Client: The target is a response regulatory domain-containing protein, with this sequence: MTPPLDLPHEKKTILHICQREMLRPLRDQILKLSGFEVQSTCSADEALSMFWASQFDLVLIDVEGQTAVHDAERLCSEIKTAQHEQLVAYVCNWRVAIHTDCPDEILRTEFDPEAFVGGVRKTLEVH
The starting minibinder is: RRRRRRRRRRRKKKLLKLLKKYRKEHKEFLKEELKAGIITKKEFEEQLPLEDKYFKKLKKLIEAA

The two are predicted to dock like this:
């Protein structure tokens, strides 16, 4: 017999980097409502400081537009160099061209909150 | 308890205000991408109803918090 209704998952901790200050708290709230613990920043330098100060199950980098790709790739490379096994995912729309192996997943969710949460969950489950 | 409810209401109100502002600014962003040729007119027109749908979903999630 399966357990009764899904128990709250052990809370996974996410480091969320989003340069768009209006979008960041919205996505943070979606993740928190979905059962995740979230620390977030709009700065790559602050993200690295937070990464070194704590442990995270996922580093989630918003790549909102083609101009954000370079900074995201740099941040991902620095994190993976420091800890190869650190799970890293990008979140971007279909318009952003990314040709890279650095992140473990690229989540193309646009503005769909259900696809966003689903992608994050699948990333944590398969890895 | 009263302090937690007041903080939750303020956070919700702030998030709903941010959502309205984000939607408006993102619509302008899409218009700029169209002008710049980064997206086609077909892509722009397909995106607008998706934005409305996702905005409504996100608003409901915030309101339920």
């Amino acid at each position: 017999m399966t357990p009764p209704l899904d128990l709250p998952h052990e809370k996974k901790t996410i480091l969320h980097i989003c340069q768009r200050e209006m979008l960041r708290p919205l996505r943070d709230q979606i993740l928190k409502l979905s059962g995740f613990e979230v620390q977030s920043t709009c700065s790559a330098d602050e993200a690295l400081s937070m990464f070194w100060a704590s442990q995270f199950d996922l580093v989630l980098i918003d790549v909102e537009g083609q101009t954000a790709v370079h900074d995201a790739e740099r941040l991902c490379s620095e994190i993976k160099t420091a800890q190869h096994e650190q799970l890293v995912a990008y979140v971007c729309n279909w318009r952003v061209a990314i040709h890279t192996d650095c992140p473990d997943e690229i989540l193309r969710t646009e503005f769909d909150p259900e696809a966003f949460v689903g992608g994050v969950r699948k990333t944590l489950e398969v890895h | 308890r009263r302090r937690r409810r007041r903080r939750r209401r303020r956070r919700k109100k702030k998030l709903l205000k941010l959502l309205k502002k984000y939607r408006k600014e993102h619509k302008e962003f899409l218009k700029e991408e169209l002008k710049a040729g980064i997206i086609t007119k077909k892509e722009f027109e397909e995106q607008l109803p998706l934005e409305d749908k996702y905005f409504k979903k996100l608003k409901k999630l915030i309101e339920a918090a």

Consultant: All structures and binding changes discussed here are computed predictions, not measurements.

Client: The first candidate mutates binder leucine 18 to methionine. The leucine lies against the target's Met22 and Pro25.

Consultant: Predicted binding is unchanged. Methionine keeps Pro25 but loses Met22, and seems an even trade for leucine. The starting design remains the current lead.

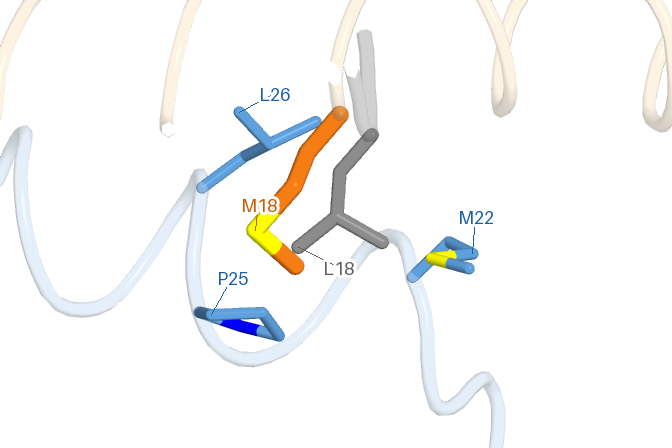
Binder leucine 18 to methionine near target Met22, Pro25 and Leu26, with the old side chain gray, the new one orange and target residues blue. These views use one predicted model apiece and draw its polar contacts as dashes; the description keeps to bonds found in a majority of the models.

Client: What about lysine 21 to methionine? That lysine, in the binder's first helix, touches target Met22.

Consultant: The modelled interface improves, making this the current lead. Methionine also touches target Met22, and an uncharged side chain probably suits that nonpolar neighbor better. Elsewhere, binder Leu18 reaches target Leu26, and binder Gln47 hydrogen-bonds to target Trp94.

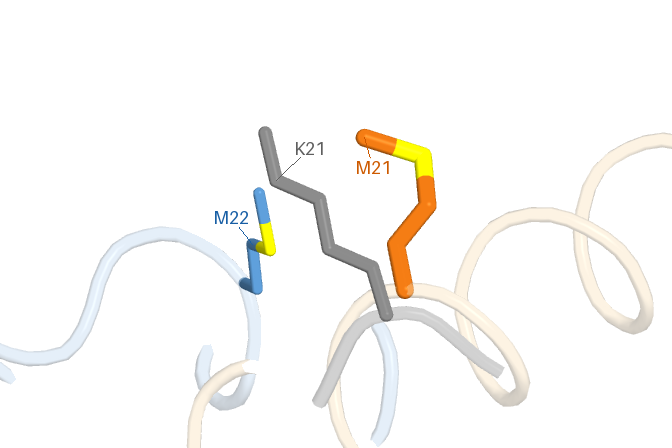
Binder lysine 21 to methionine, beside target Met22.

Client: Binder Leu15 rests against target Gln29. Suppose we mutate leucine 15 to serine?

Consultant: Predicted binding is reduced, so leucine stays. Serine hydrogen-bonds to Gln29, but binder Leu18 loses target Met22 and the bond to target Trp94 disappears. A small polar group likely cannot replace leucine's bulk.

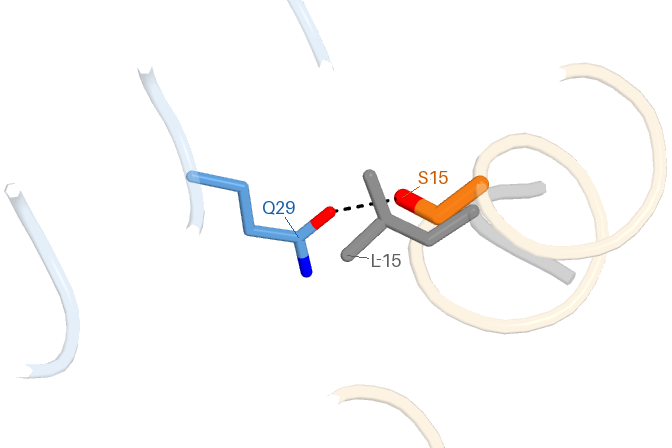
Binder leucine 15 to serine, with target Gln29.

Client: In the binder's second helix, Leu61 contacts target Pro113. How does leucine 61 to glutamine fare?

Consultant: It brings a predicted loss and is dropped. Glutamine still touches the proline, but its polar amide is presumably a poorer partner for that ring. A new hydrogen bond from binder Tyr22 to target Arg20 does not compensate.

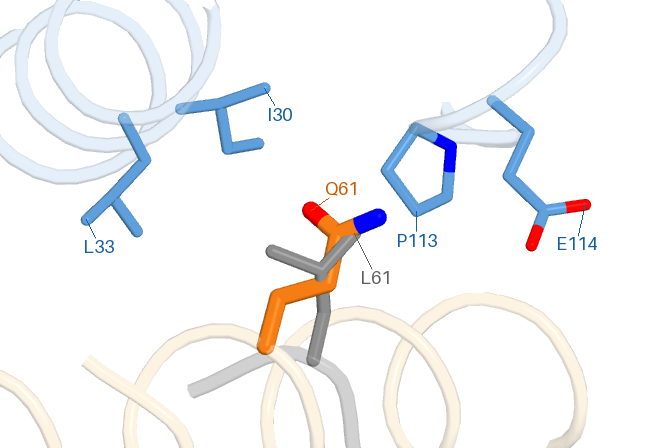
Binder leucine 61 to glutamine, among target Ile30, Leu33, Pro113 and Glu114.

Client: And glutamate 25 to serine, where the binder's glutamate leans on target Met22?

Consultant: There is no real predicted change, and the current lead stands. Serine only grazes Met22, suggesting that this contact contributes little.

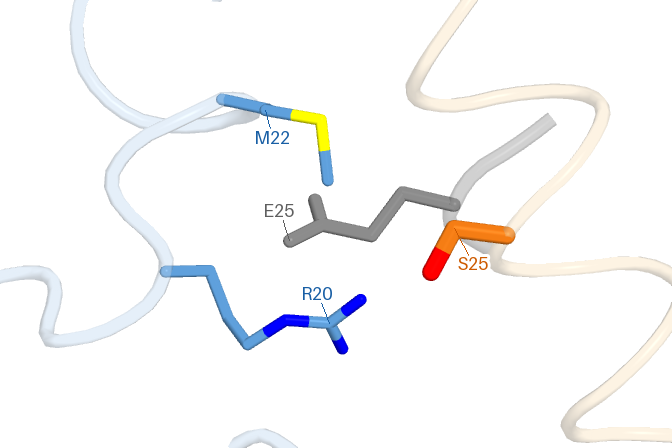
Binder glutamate 25 to serine, near target Arg20 and Met22.

Client: Binder Leu50, in the second helix, has no lasting contact with the target. What does leucine 50 to lysine do?

Consultant: Predicted binding is improved, and this candidate becomes the current lead. Lysine forms a salt bridge with Glu110 in a target loop, while binder Ile39 and Gln47 settle against target Trp94. The likely benefit is that an idle position now supplies a complementary charge.

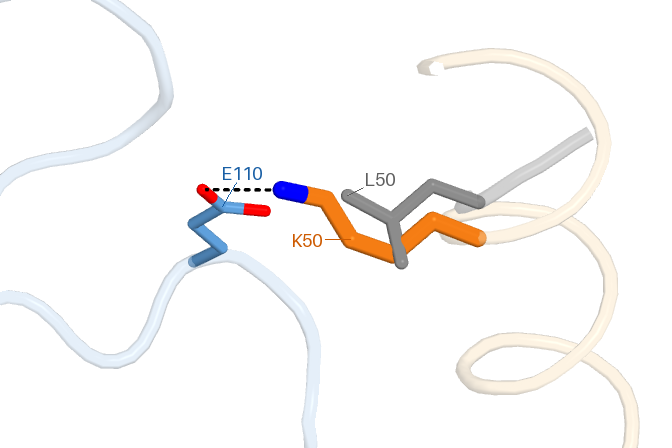
Binder leucine 50 to lysine, with target Glu110.

Client: Then take lysine 50 to alanine, at the residue that pairs with target Glu110.

Consultant: The predicted loss is large, so lysine is kept. Alanine makes no stable target contact, and both new contacts with Trp94 vanish. With neither leucine nor alanine engaging Glu110, lysine's reach and charge appear to be what counts.

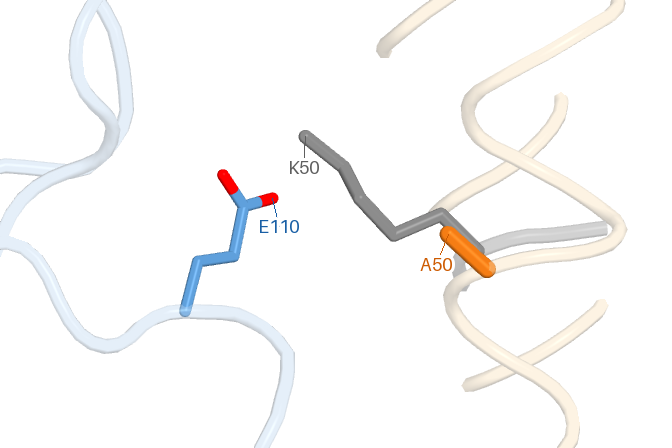
Binder lysine 50 to alanine, with target Glu110.

Client: Next is leucine 58 to isoleucine. This second-helix leucine sits against target Leu26 and Ile30.

Consultant: That gives a predicted gain and is carried forward in the current lead. Isoleucine keeps Ile30 and exchanges Leu26 for Pro113. The two side chains are equally large and nonpolar, so branching nearer the backbone probably fits this hydrophobic patch better.

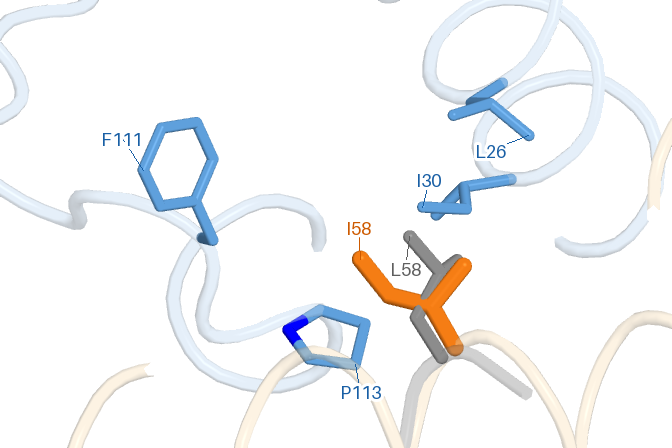
Binder leucine 58 to isoleucine, among target Leu26, Ile30, Phe111 and Pro113.

Client: Binder His26 touches target Phe111. What happens with histidine 26 to glutamate?

Consultant: The modelled interface deteriorates, and histidine stays. Glutamate forms a salt bridge with target Arg20, but gives up Phe111 and lies near the target's negative Glu64. Repulsion and the lost ring contact plausibly outweigh the new pairing.

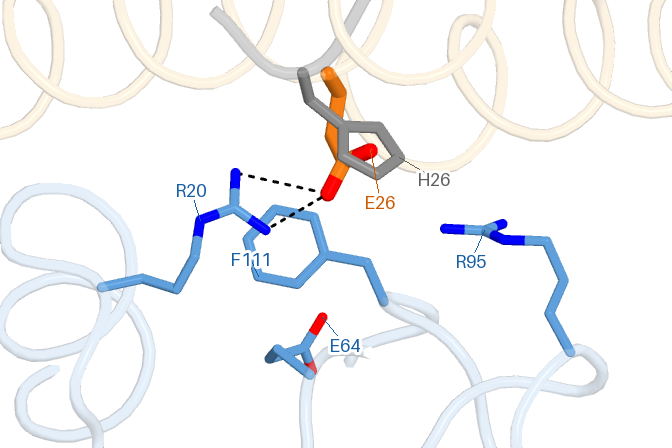
Binder histidine 26 to glutamate, with target Arg20, Glu64, Arg95 and Phe111.

Client: In the current lead, binder Glu25 forms a salt bridge with target Arg20. How about glutamate 25 to aspartate?

Consultant: Predicted binding holds level, so the mutation is not adopted. Aspartate preserves the bridge and touches target Met22. Since serine was also tolerated earlier, the position seems undemanding.

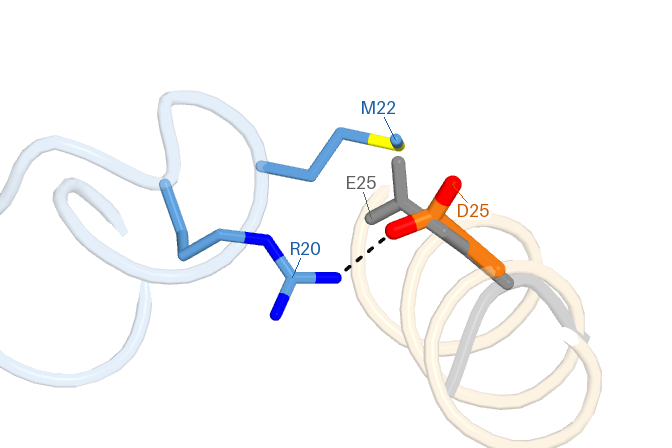
Binder glutamate 25 to aspartate, near target Arg20 and Met22.

Client: Now glutamine 47 to phenylalanine. The binder's glutamine hydrogen-bonds to target Glu110.

Consultant: Predicted binding is sharply reduced, and glutamine is retained. Phenylalanine lies against target Trp94 but cannot supply the hydrogen bond. Apparently a polar partner for Glu110 is worth more here than an aromatic contact.

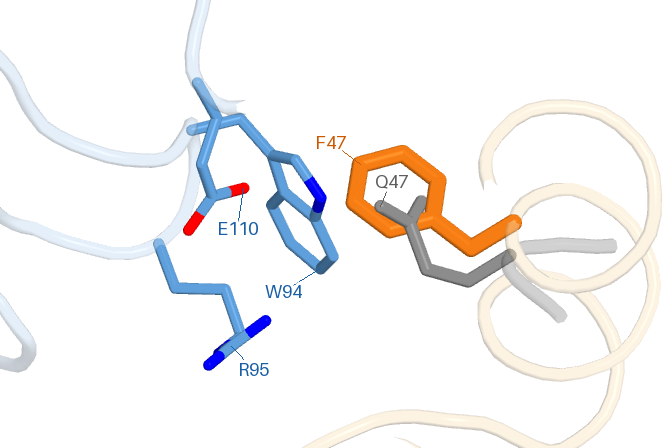
Binder glutamine 47 to phenylalanine, with target Trp94, Arg95 and Glu110.

Client: Binder Ile58 nestles against target Ile30 and Pro113. What of isoleucine 58 to methionine?

Consultant: The modelled interface deteriorates badly, so isoleucine remains. Methionine keeps both contacts and adds target Leu26, yet binder Gln47 and Lys50 both lose target Glu110. The longer, unbranched chain may shift how the helix sits, so touching more residues need not mean fitting better.

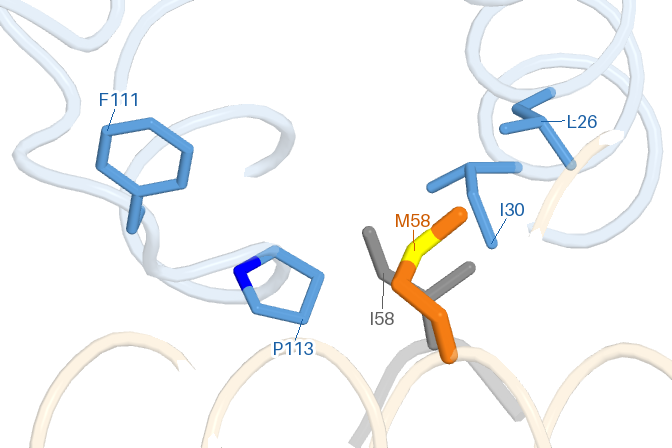
Binder isoleucine 58 to methionine, among target Leu26, Ile30, Phe111 and Pro113.

Client: Consider phenylalanine 55 to tyrosine, where the binder's ring meets target Phe111.

Consultant: Predicted binding is essentially unchanged, as is the current lead. Tyrosine has no consistent target contact, but binder Tyr54 gains a hydrogen bond to target Glu110 and binder Leu18 regains target Leu26. These shifts may offset each other.

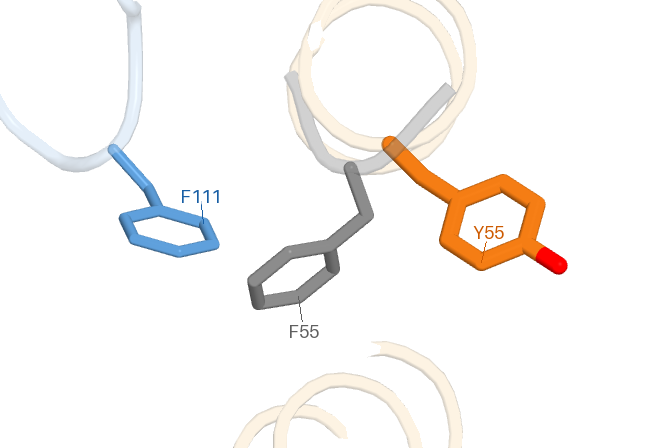
Binder phenylalanine 55 to tyrosine, beside target Phe111.

Client: Binder Lys57 forms salt bridges with target Asp112 and Glu114 and touches Pro113. What follows from lysine 57 to histidine?

Consultant: A large predicted loss follows, and lysine stays. Histidine touches Pro113 and Glu114 but makes neither bridge, and binder Gln47 loses its bond to target Glu110. Shorter and mostly neutral, histidine is probably ill suited to these acids.

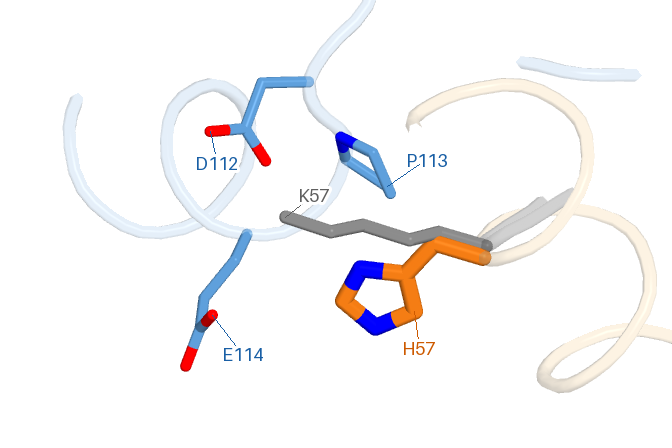
Binder lysine 57 to histidine, with target Asp112, Pro113 and Glu114.

Client: And tyrosine 54 to isoleucine? The binder's tyrosine lies along target Phe111 and Asp112.

Consultant: Predicted binding is reduced, so tyrosine is kept. Isoleucine touches the same residues, but the bridge from binder Lys50 to target Glu110 is lost. The broad ring may help hold the helix in place against this loop.

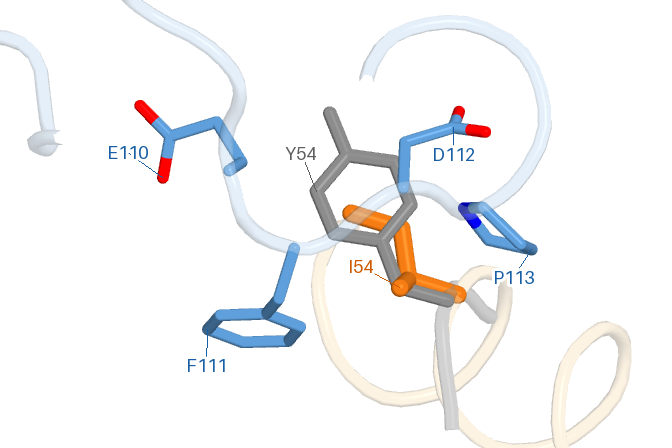
Binder tyrosine 54 to isoleucine, with target Glu110, Phe111, Asp112 and Pro113.

Client: What about lysine 57 to tryptophan, again replacing the partner of target Asp112, Pro113 and Glu114?

Consultant: The predicted loss is severe, and the candidate is set aside. No reliable bound arrangement emerges, so its contacts cannot be described. Together with histidine, it suggests that this site needs a flexible, positive side chain.

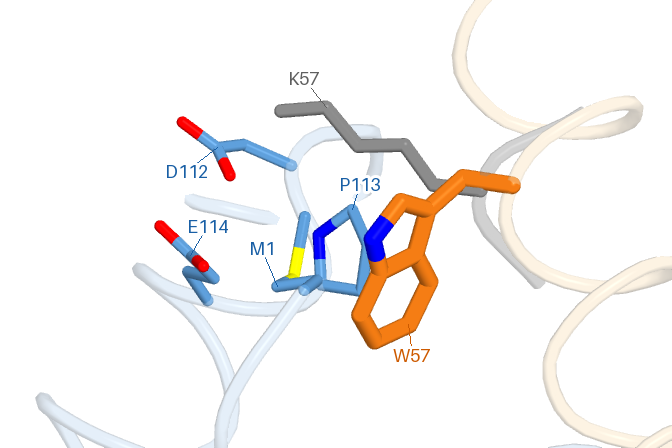
Binder lysine 57 to tryptophan, with target Met1, Asp112, Pro113 and Glu114.

Client: Which design is best overall?

Consultant: The one combining lysine 21 to methionine, leucine 50 to lysine and leucine 58 to isoleucine. Its predicted binding is far better than the starting design's, and its interface is modelled with confidence. Its sequence is: RRRRRRRRRRRKKKLLKLLKMYRKEHKEFLKEELKAGIITKKEFEEQLPKEDKYFKKIKKLIEAA

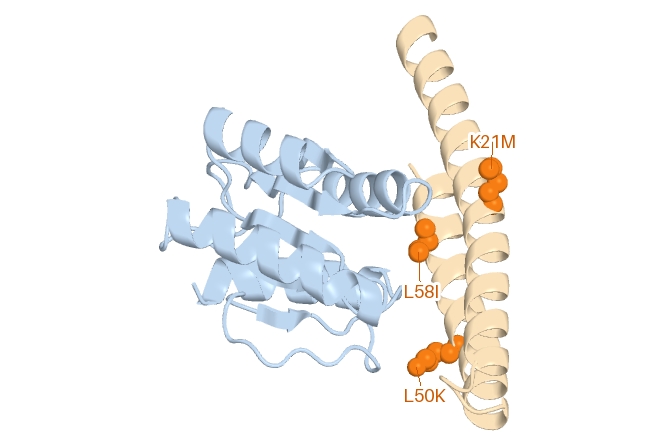
The final complex, with the target pale blue, the binder pale orange and side chains that differ from the start as orange spheres.

Client: So what does this target want from a binder?

Consultant: The predictions favor positive and polar partners for the target's acidic stretch: binder Lys57 for Asp112 and Glu114, and binder Lys50 and Gln47 for Glu110. Between those acids, target Phe111 is met by binder Tyr54 and His26, both preferred to the replacements tried.

They also favor well-fitted nonpolar side chains: binder Ile58 against target Ile30 and Pro113, Leu61 against that same proline, Met21 against target Met22, and Leu15 along the target helix bearing Gln29. Binder positions 18, 25 and 55 tolerate the substitutions tried.

In the binder, they argue against rings at 47 or 57, losing the charge at 50, methionine at 58, polar residues at 15 or 61, and an acid at 26, close to the target's Glu64.